The target was the RGS domain of Regulator of G-protein signaling 1 from Xenopus laevis. The site addressed on it was almost entirely helical, a surface of small and medium nonpolar side chains interspersed with acidic and basic ones.

Target sequence: SLEKLLVSEEGQAVFRAFLKSEFSEENIEFWLACEDYKATNDSEELRCKANVIYQEFIQPNANKQINIDFSTRNSVTKDLLEPTKATFNGAQKMIFILMERDSYPRFLKSEIFFRLA

The binder was a 122-residue nanobody (VHH) with this starting sequence: EVQLVESGGGVVQPGRSLRLSCAASGFKIMFATMHWVRQAPGKGLEWIGNIDVLGITDYNPSLKSLVTISRDDSTNTLYLQMNSLRAEDTAIYYCARESLIRLGGGPSFDSWGKGTLVTVSS

Residues are numbered sequentially along each chain, not by an antibody scheme. All structures and outcomes reported here were predicted by a model, and none was measured experimentally. Each step made one mutation in the best design so far, termed the incumbent, and was compared with it. The starting design could not be placed on the target with confidence.

Step 1 introduced Lys28His in CDR1, and the ranking was essentially unchanged. Neither version had a reliable binding mode, so the exchange of a flexible, positively charged side chain for a mostly neutral ring could not be tied to any contact. The starting design remained the incumbent.

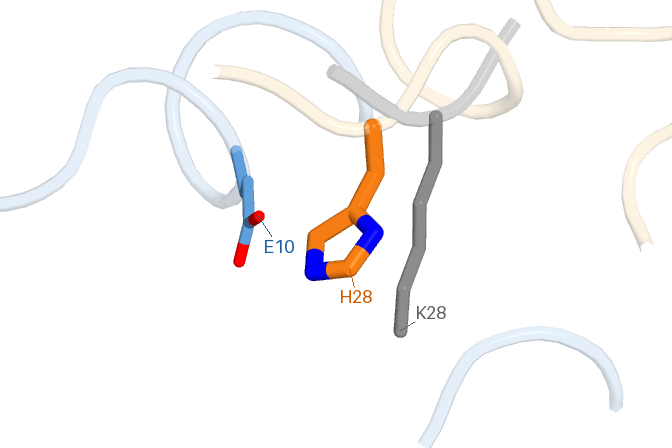
Lys28His is shown with target Glu10, with the old side chain in gray, the new one in orange and the target residue in blue. Dashes in these pictures mark polar contacts in a single prediction; the text follows the consensus of the predictions, so the two can differ.

In step 2, Leu100Tyr in CDR3 lowered the predicted affinity. The mutation replaced a branched aliphatic side chain with a larger aromatic one bearing a hydroxyl. Placement was uncertain before and after, leaving no contacts to explain the decline, and leucine was kept.

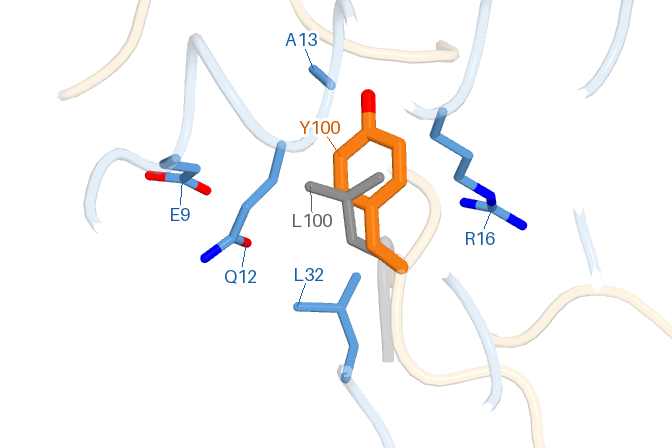
Leu100Tyr is shown with target Glu9, Gln12, Ala13, Arg16 and Leu32.

Step 3 tested Val53Phe in CDR2, which ranked worse than the incumbent. The added nonpolar surface of the ring did not settle the nanobody into a defined orientation, and the mutation was discarded.

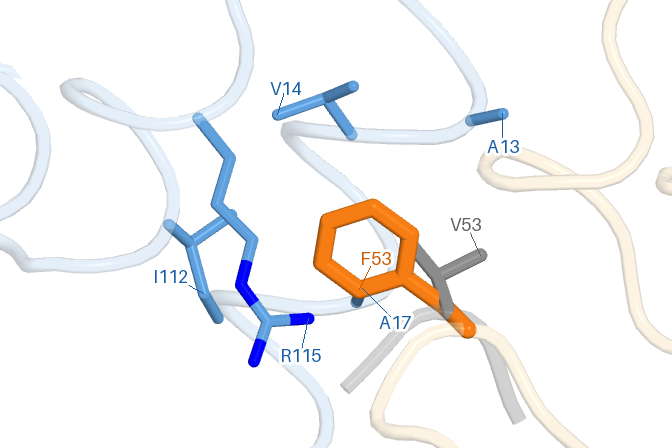
Val53Phe is shown with target Ala13, Val14, Ala17, Ile112 and Arg115.

With Phe31Glu in CDR1, at step 4, the predicted effect was negative. A hydrophobic ring gave way to a carboxylate, which is costly to remove from water. Neither design was positioned well enough to show whether that was the cause, and Phe31 stayed.

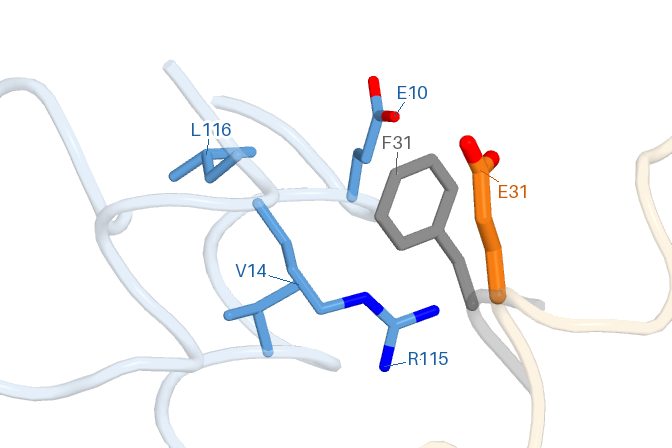
Phe31Glu is shown with target Glu10, Val14, Arg115 and Leu116.

Step 5 made Phe31Leu at the same position, and predicted affinity decreased. There were again no dependable contacts to compare. Because leucine is also nonpolar, the result suggested that the size or flat shape of the phenylalanine ring mattered in addition to its hydrophobicity.

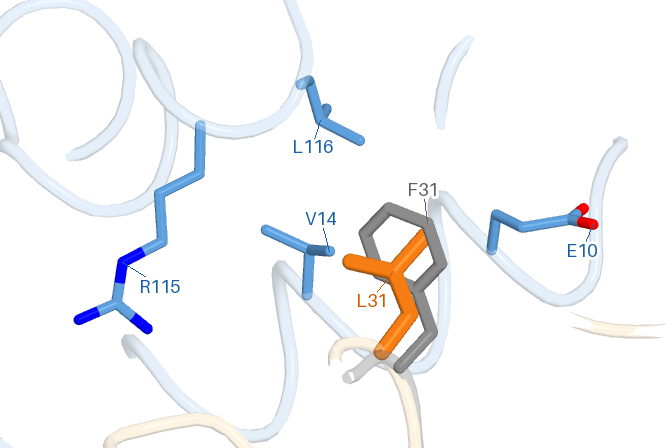
Phe31Leu is shown with target Glu10, Val14, Arg115 and Leu116.

At step 6, Arg102Gln in CDR3 ranked about level with the incumbent. Removing the positive charge while retaining a polar side chain left the binding mode unresolved. The starting sequence was therefore still the one carried forward.

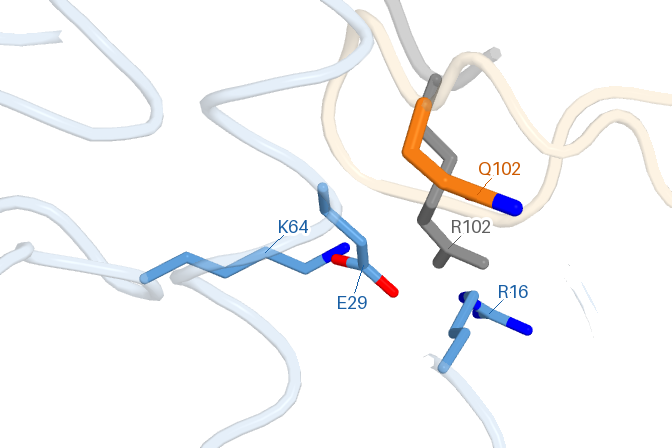
Arg102Gln is shown with target Arg16, Glu29 and Lys64.

Step 7 introduced Val53Leu in CDR2, and predicted affinity rose sharply. Whereas the valine design had no credible placement, the mutant adopted a defined one, with Leu53 resting against target Ala13. An alanine on a helix leaves room for a nonpolar partner to approach closely. Leucine plausibly supplied reach that valine lacked, without the rigid bulk of the phenylalanine tried earlier. This design became the incumbent.

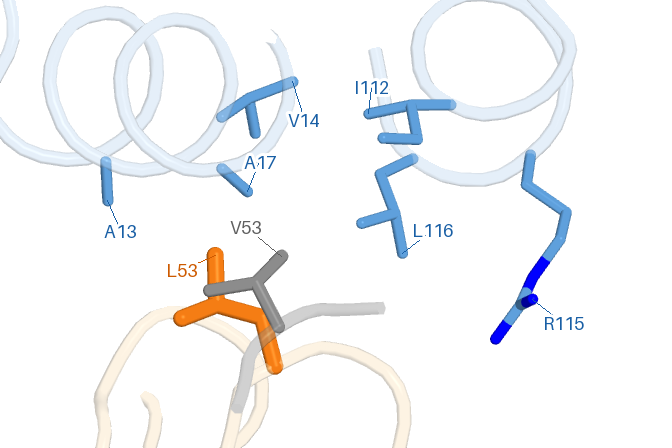
Val53Leu is shown with target Ala13, Val14, Ala17, Ile112, Arg115 and Leu116.

In step 8, Met30Val in CDR1 ranked lower. Methionine had only grazed target Leu116, and valine did the same. Elsewhere, binder Leu53 gained packing against target Leu116, and binder Leu103 against target Lys49. These contacts did not account for the loss, and Met30 was retained.

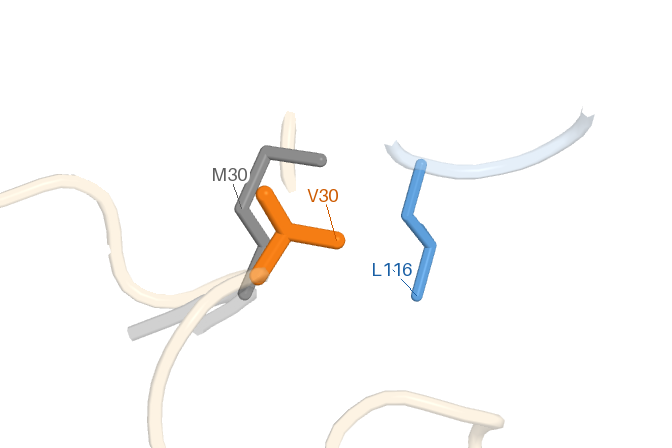
Met30Val is shown with target Leu116.

Step 9 made Leu103Tyr in CDR3, and predicted affinity increased. Leucine had packed only against target Val52. Tyrosine kept that contact and extended to target Ala33, Asp36, Lys49 and Ile53, while forming hydrogen bonds to Asp36 and the backbone of Ala33. This patch appeared to suit a side chain that could cover nonpolar surface with a ring and meet polar groups with a hydroxyl. The new incumbent carried both Leu53 and Tyr103.

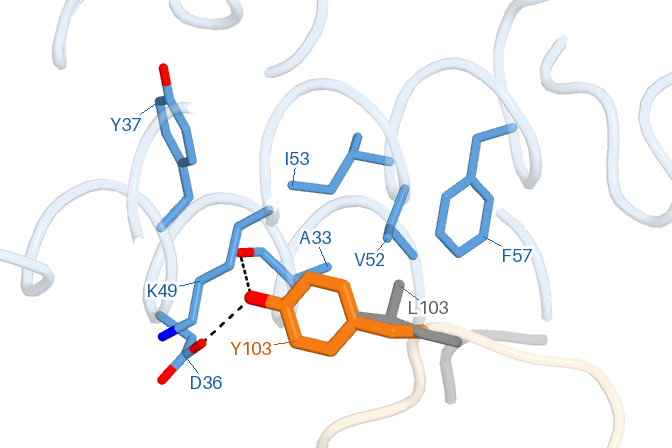
Leu103Tyr is shown with target Ala33, Asp36, Tyr37, Lys49, Val52, Ile53 and Phe57.

At step 10, Ile101Lys in CDR3 caused a steep fall in predicted affinity. Isoleucine had lain against target Asp36, whereas the lysine design could no longer be placed reliably. Although lysine can pair with aspartate in principle, the result suggested that this position needed compact nonpolar packing more than a complementary charge. The mutation was rejected.

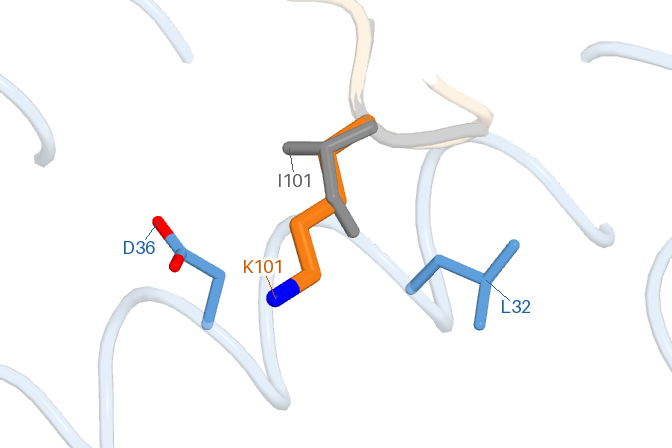
Ile101Lys is shown with target Leu32 and Asp36.

Step 11 tested Tyr103Lys, which ranked far worse. The hydrogen bonds and broad packing of the tyrosine gave way to a glancing contact with target Val52, and binder Phe31 lost its contact with target Leu116. Binder Leu53 gained packing with target Ala17, while binder Arg102 formed a salt bridge with target Glu56 and lay against target Lys64. Those gains apparently could not replace the ring and its hydroxyl, and Tyr103 was kept.

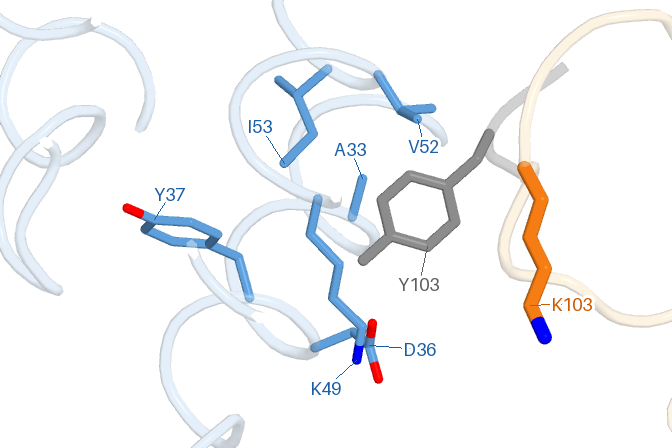
Tyr103Lys is shown with target Ala33, Asp36, Tyr37, Lys49, Val52 and Ile53.

For Leu100Trp in CDR3, at step 12, the predicted effect was strongly negative. Leucine had fitted against target Gln12 and Ala13, but with tryptophan the nanobody had no well-defined orientation. Together with the earlier tyrosine result, this suggested that there was too little room beside the helix for a large aromatic group. The incumbent stood.

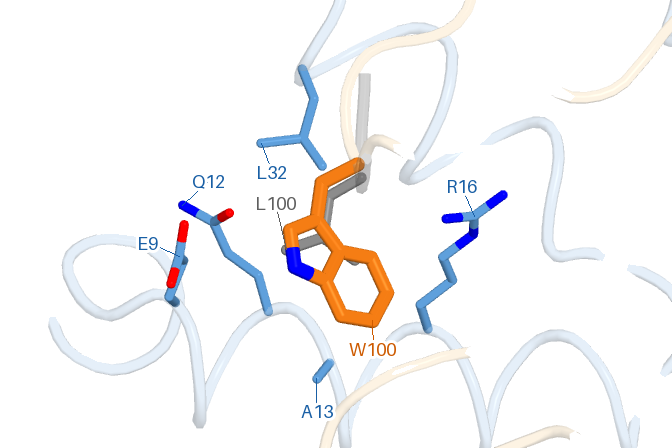
Leu100Trp is shown with target Glu9, Gln12, Ala13, Arg16 and Leu32.

Step 13 introduced Phe31Lys in CDR1, and predicted affinity decreased greatly. Like phenylalanine, lysine packed against target Glu10, Val14 and Leu116, and it added a salt bridge to Glu10 and a hydrogen bond to the Leu116 backbone. Binder Glu98 also gained a salt bridge with target Arg16, and the backbones of binder Leu54 and Gly105 formed hydrogen bonds to target Arg115 and Glu56, respectively. The contacts alone did not explain the outcome. Since glutamate and leucine had also ranked lower here, an aromatic ring may have fitted this largely nonpolar patch best, and Phe31 was retained.

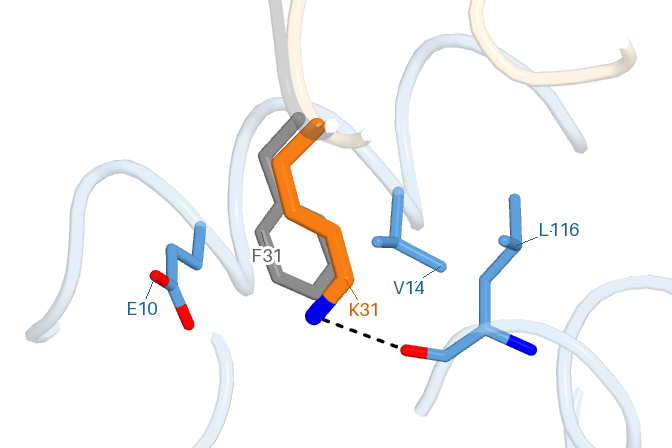
Phe31Lys is shown with target Glu10, Val14 and Leu116.

In step 14, Ile101Asp in CDR3 ranked much lower than the incumbent. The packing of isoleucine against target Asp36 was lost, along with any trustworthy placement. Repulsion between the aspartates might have contributed, but lysine had also been highly unfavorable here. The simpler inference was that the position needed a nonpolar side chain and tolerated neither charge.

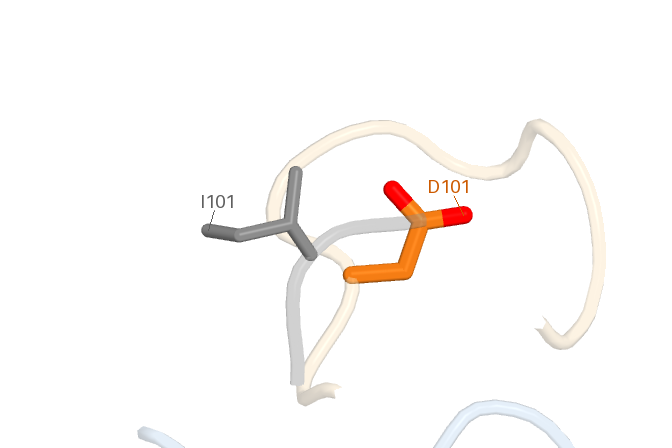
Ile101Asp is shown with the old binder laid onto the new pose and no target residue close enough to be drawn.

With Tyr103Ala, at step 15, predicted affinity fell steeply. Truncation to a methyl group removed the side chain that had spanned target Ala33, Asp36, Lys49, Val52 and Ile53, and the binding mode became uncertain. Tyrosine had now outranked leucine, lysine and alanine, consistent with a role in anchoring CDR3, and it stayed in place.

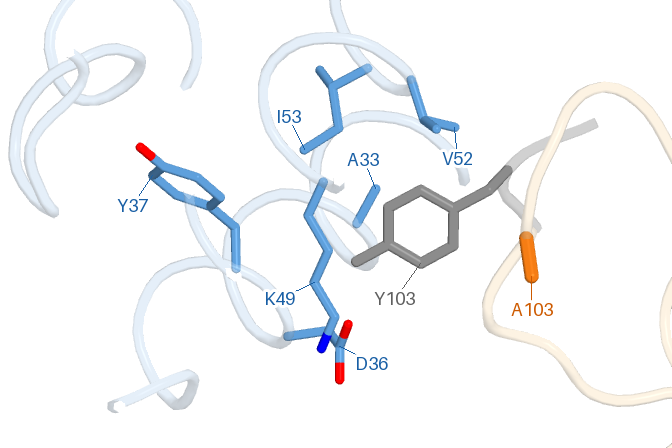
Tyr103Ala is shown with target Ala33, Asp36, Tyr37, Lys49, Val52 and Ile53.

Step 16 made Leu53Ile in CDR2, and the predicted effect was roughly neutral. In the incumbent, leucine contacted target Ala13 and Leu116; isoleucine reached these and also Val14 and Ala17. Binder Glu98 gained a salt bridge to target Arg16, binder Leu100 met target Glu9, and the binder Gly105 backbone hydrogen-bonded to target Glu56, while binder Phe31 lost contact with target Leu116. The isomers seemed to fill the space comparably, which pointed to aliphatic size as more important than branching. Leu53 was carried forward.

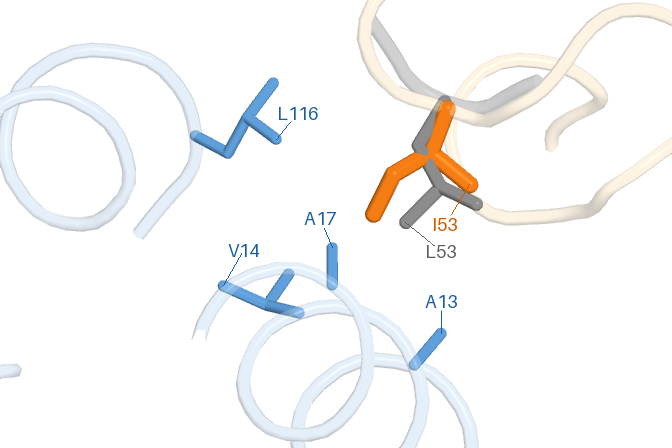
Leu53Ile is shown with target Ala13, Val14, Ala17 and Leu116.

At step 17, Thr33Glu in CDR1 ranked slightly higher. Threonine had made no persistent contact with the target, whereas glutamate formed salt bridges with target Arg16 and Lys20, which lie a helical turn apart. Binder Glu98 also paired with target Arg16, and the binder Gly105 backbone hydrogen-bonded to target Glu56. The longer, acidic side chain probably complemented this basic patch, with the cost of shedding water perhaps limiting the benefit. Glu33 joined Leu53 and Tyr103 in the incumbent.

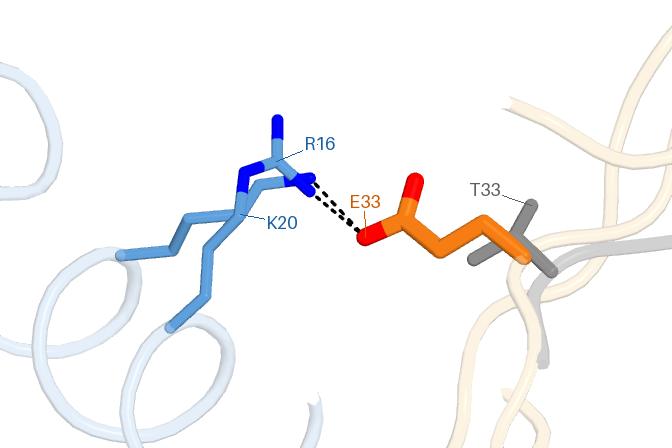
Thr33Glu is shown with target Arg16 and Lys20.

Step 18 tested Gly104Lys in CDR3, and predicted affinity held about steady. Glycine had brushed target Val52 and Glu56, while lysine made only marginal contact with Glu56 and formed no salt bridge. Binder Ile101 gained packing against target Leu32. The added side chain presumably remained mostly in solvent, and the mutation was not adopted.

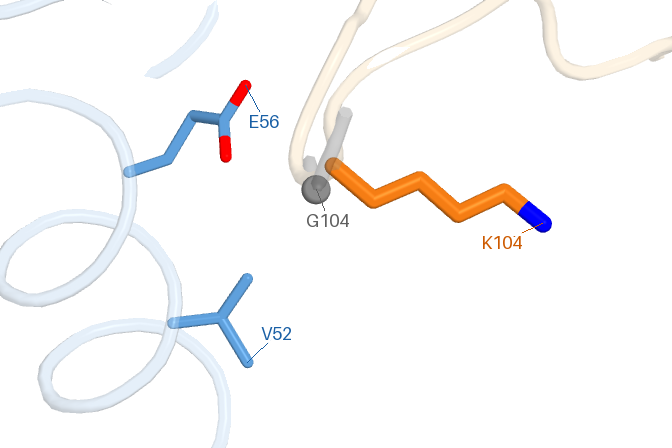
Gly104Lys is shown with target Val52 and Glu56.

The best design overall was that of step 17, which combined Thr33Glu, Val53Leu and Leu103Tyr. It ranked far better than the starting nanobody, although its interface was predicted with only moderate confidence.

Final sequence: EVQLVESGGGVVQPGRSLRLSCAASGFKIMFAEMHWVRQAPGKGLEWIGNIDLLGITDYNPSLKSLVTISRDDSTNTLYLQMNSLRAEDTAIYYCARESLIRYGGGPSFDSWGKGTLVTVSS

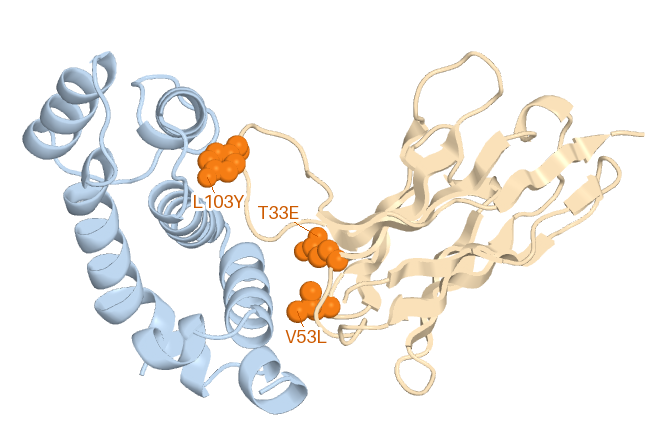
The whole final complex is shown with the target in pale blue, the binder in pale orange and the side chains that differ from the start as orange spheres.

Overall, the predictions favored a binder that met this helical surface with nonpolar side chains of well-matched size. Binder position 53 called for leucine or isoleucine against target Ala13, Val14 and Leu116, with neighboring binder Leu54, which was not varied, covering target Ile112 and Leu116. Position 103 did best with tyrosine, which combined packing around target Val52 and Ile53 with hydrogen bonds to target Ala33 and Asp36. Binder Phe31 against target Glu10 and Val14, binder Leu100 against target Ala13, and binder Ile101 against target Asp36 each outranked every replacement tried.

Around this core, the predictions modestly favored glutamate at binder position 33, facing target Arg16 and Lys20. In the final model, binder Glu98 also paired with target Arg16, and the binder Gly105 backbone hydrogen-bonded to target Glu56. Binder Arg102 formed a salt bridge with target Glu29 but lay near the like charges of target Arg16 and Lys64, so its net value was unclear. The changes to avoid in the binder were valine or phenylalanine at 53, large aromatics at 100, valine at 30, loss of the ring at 31 or 103, and charged side chains in place of Phe31, Ile101 or Tyr103, even where an opposite charge on the target lay nearby.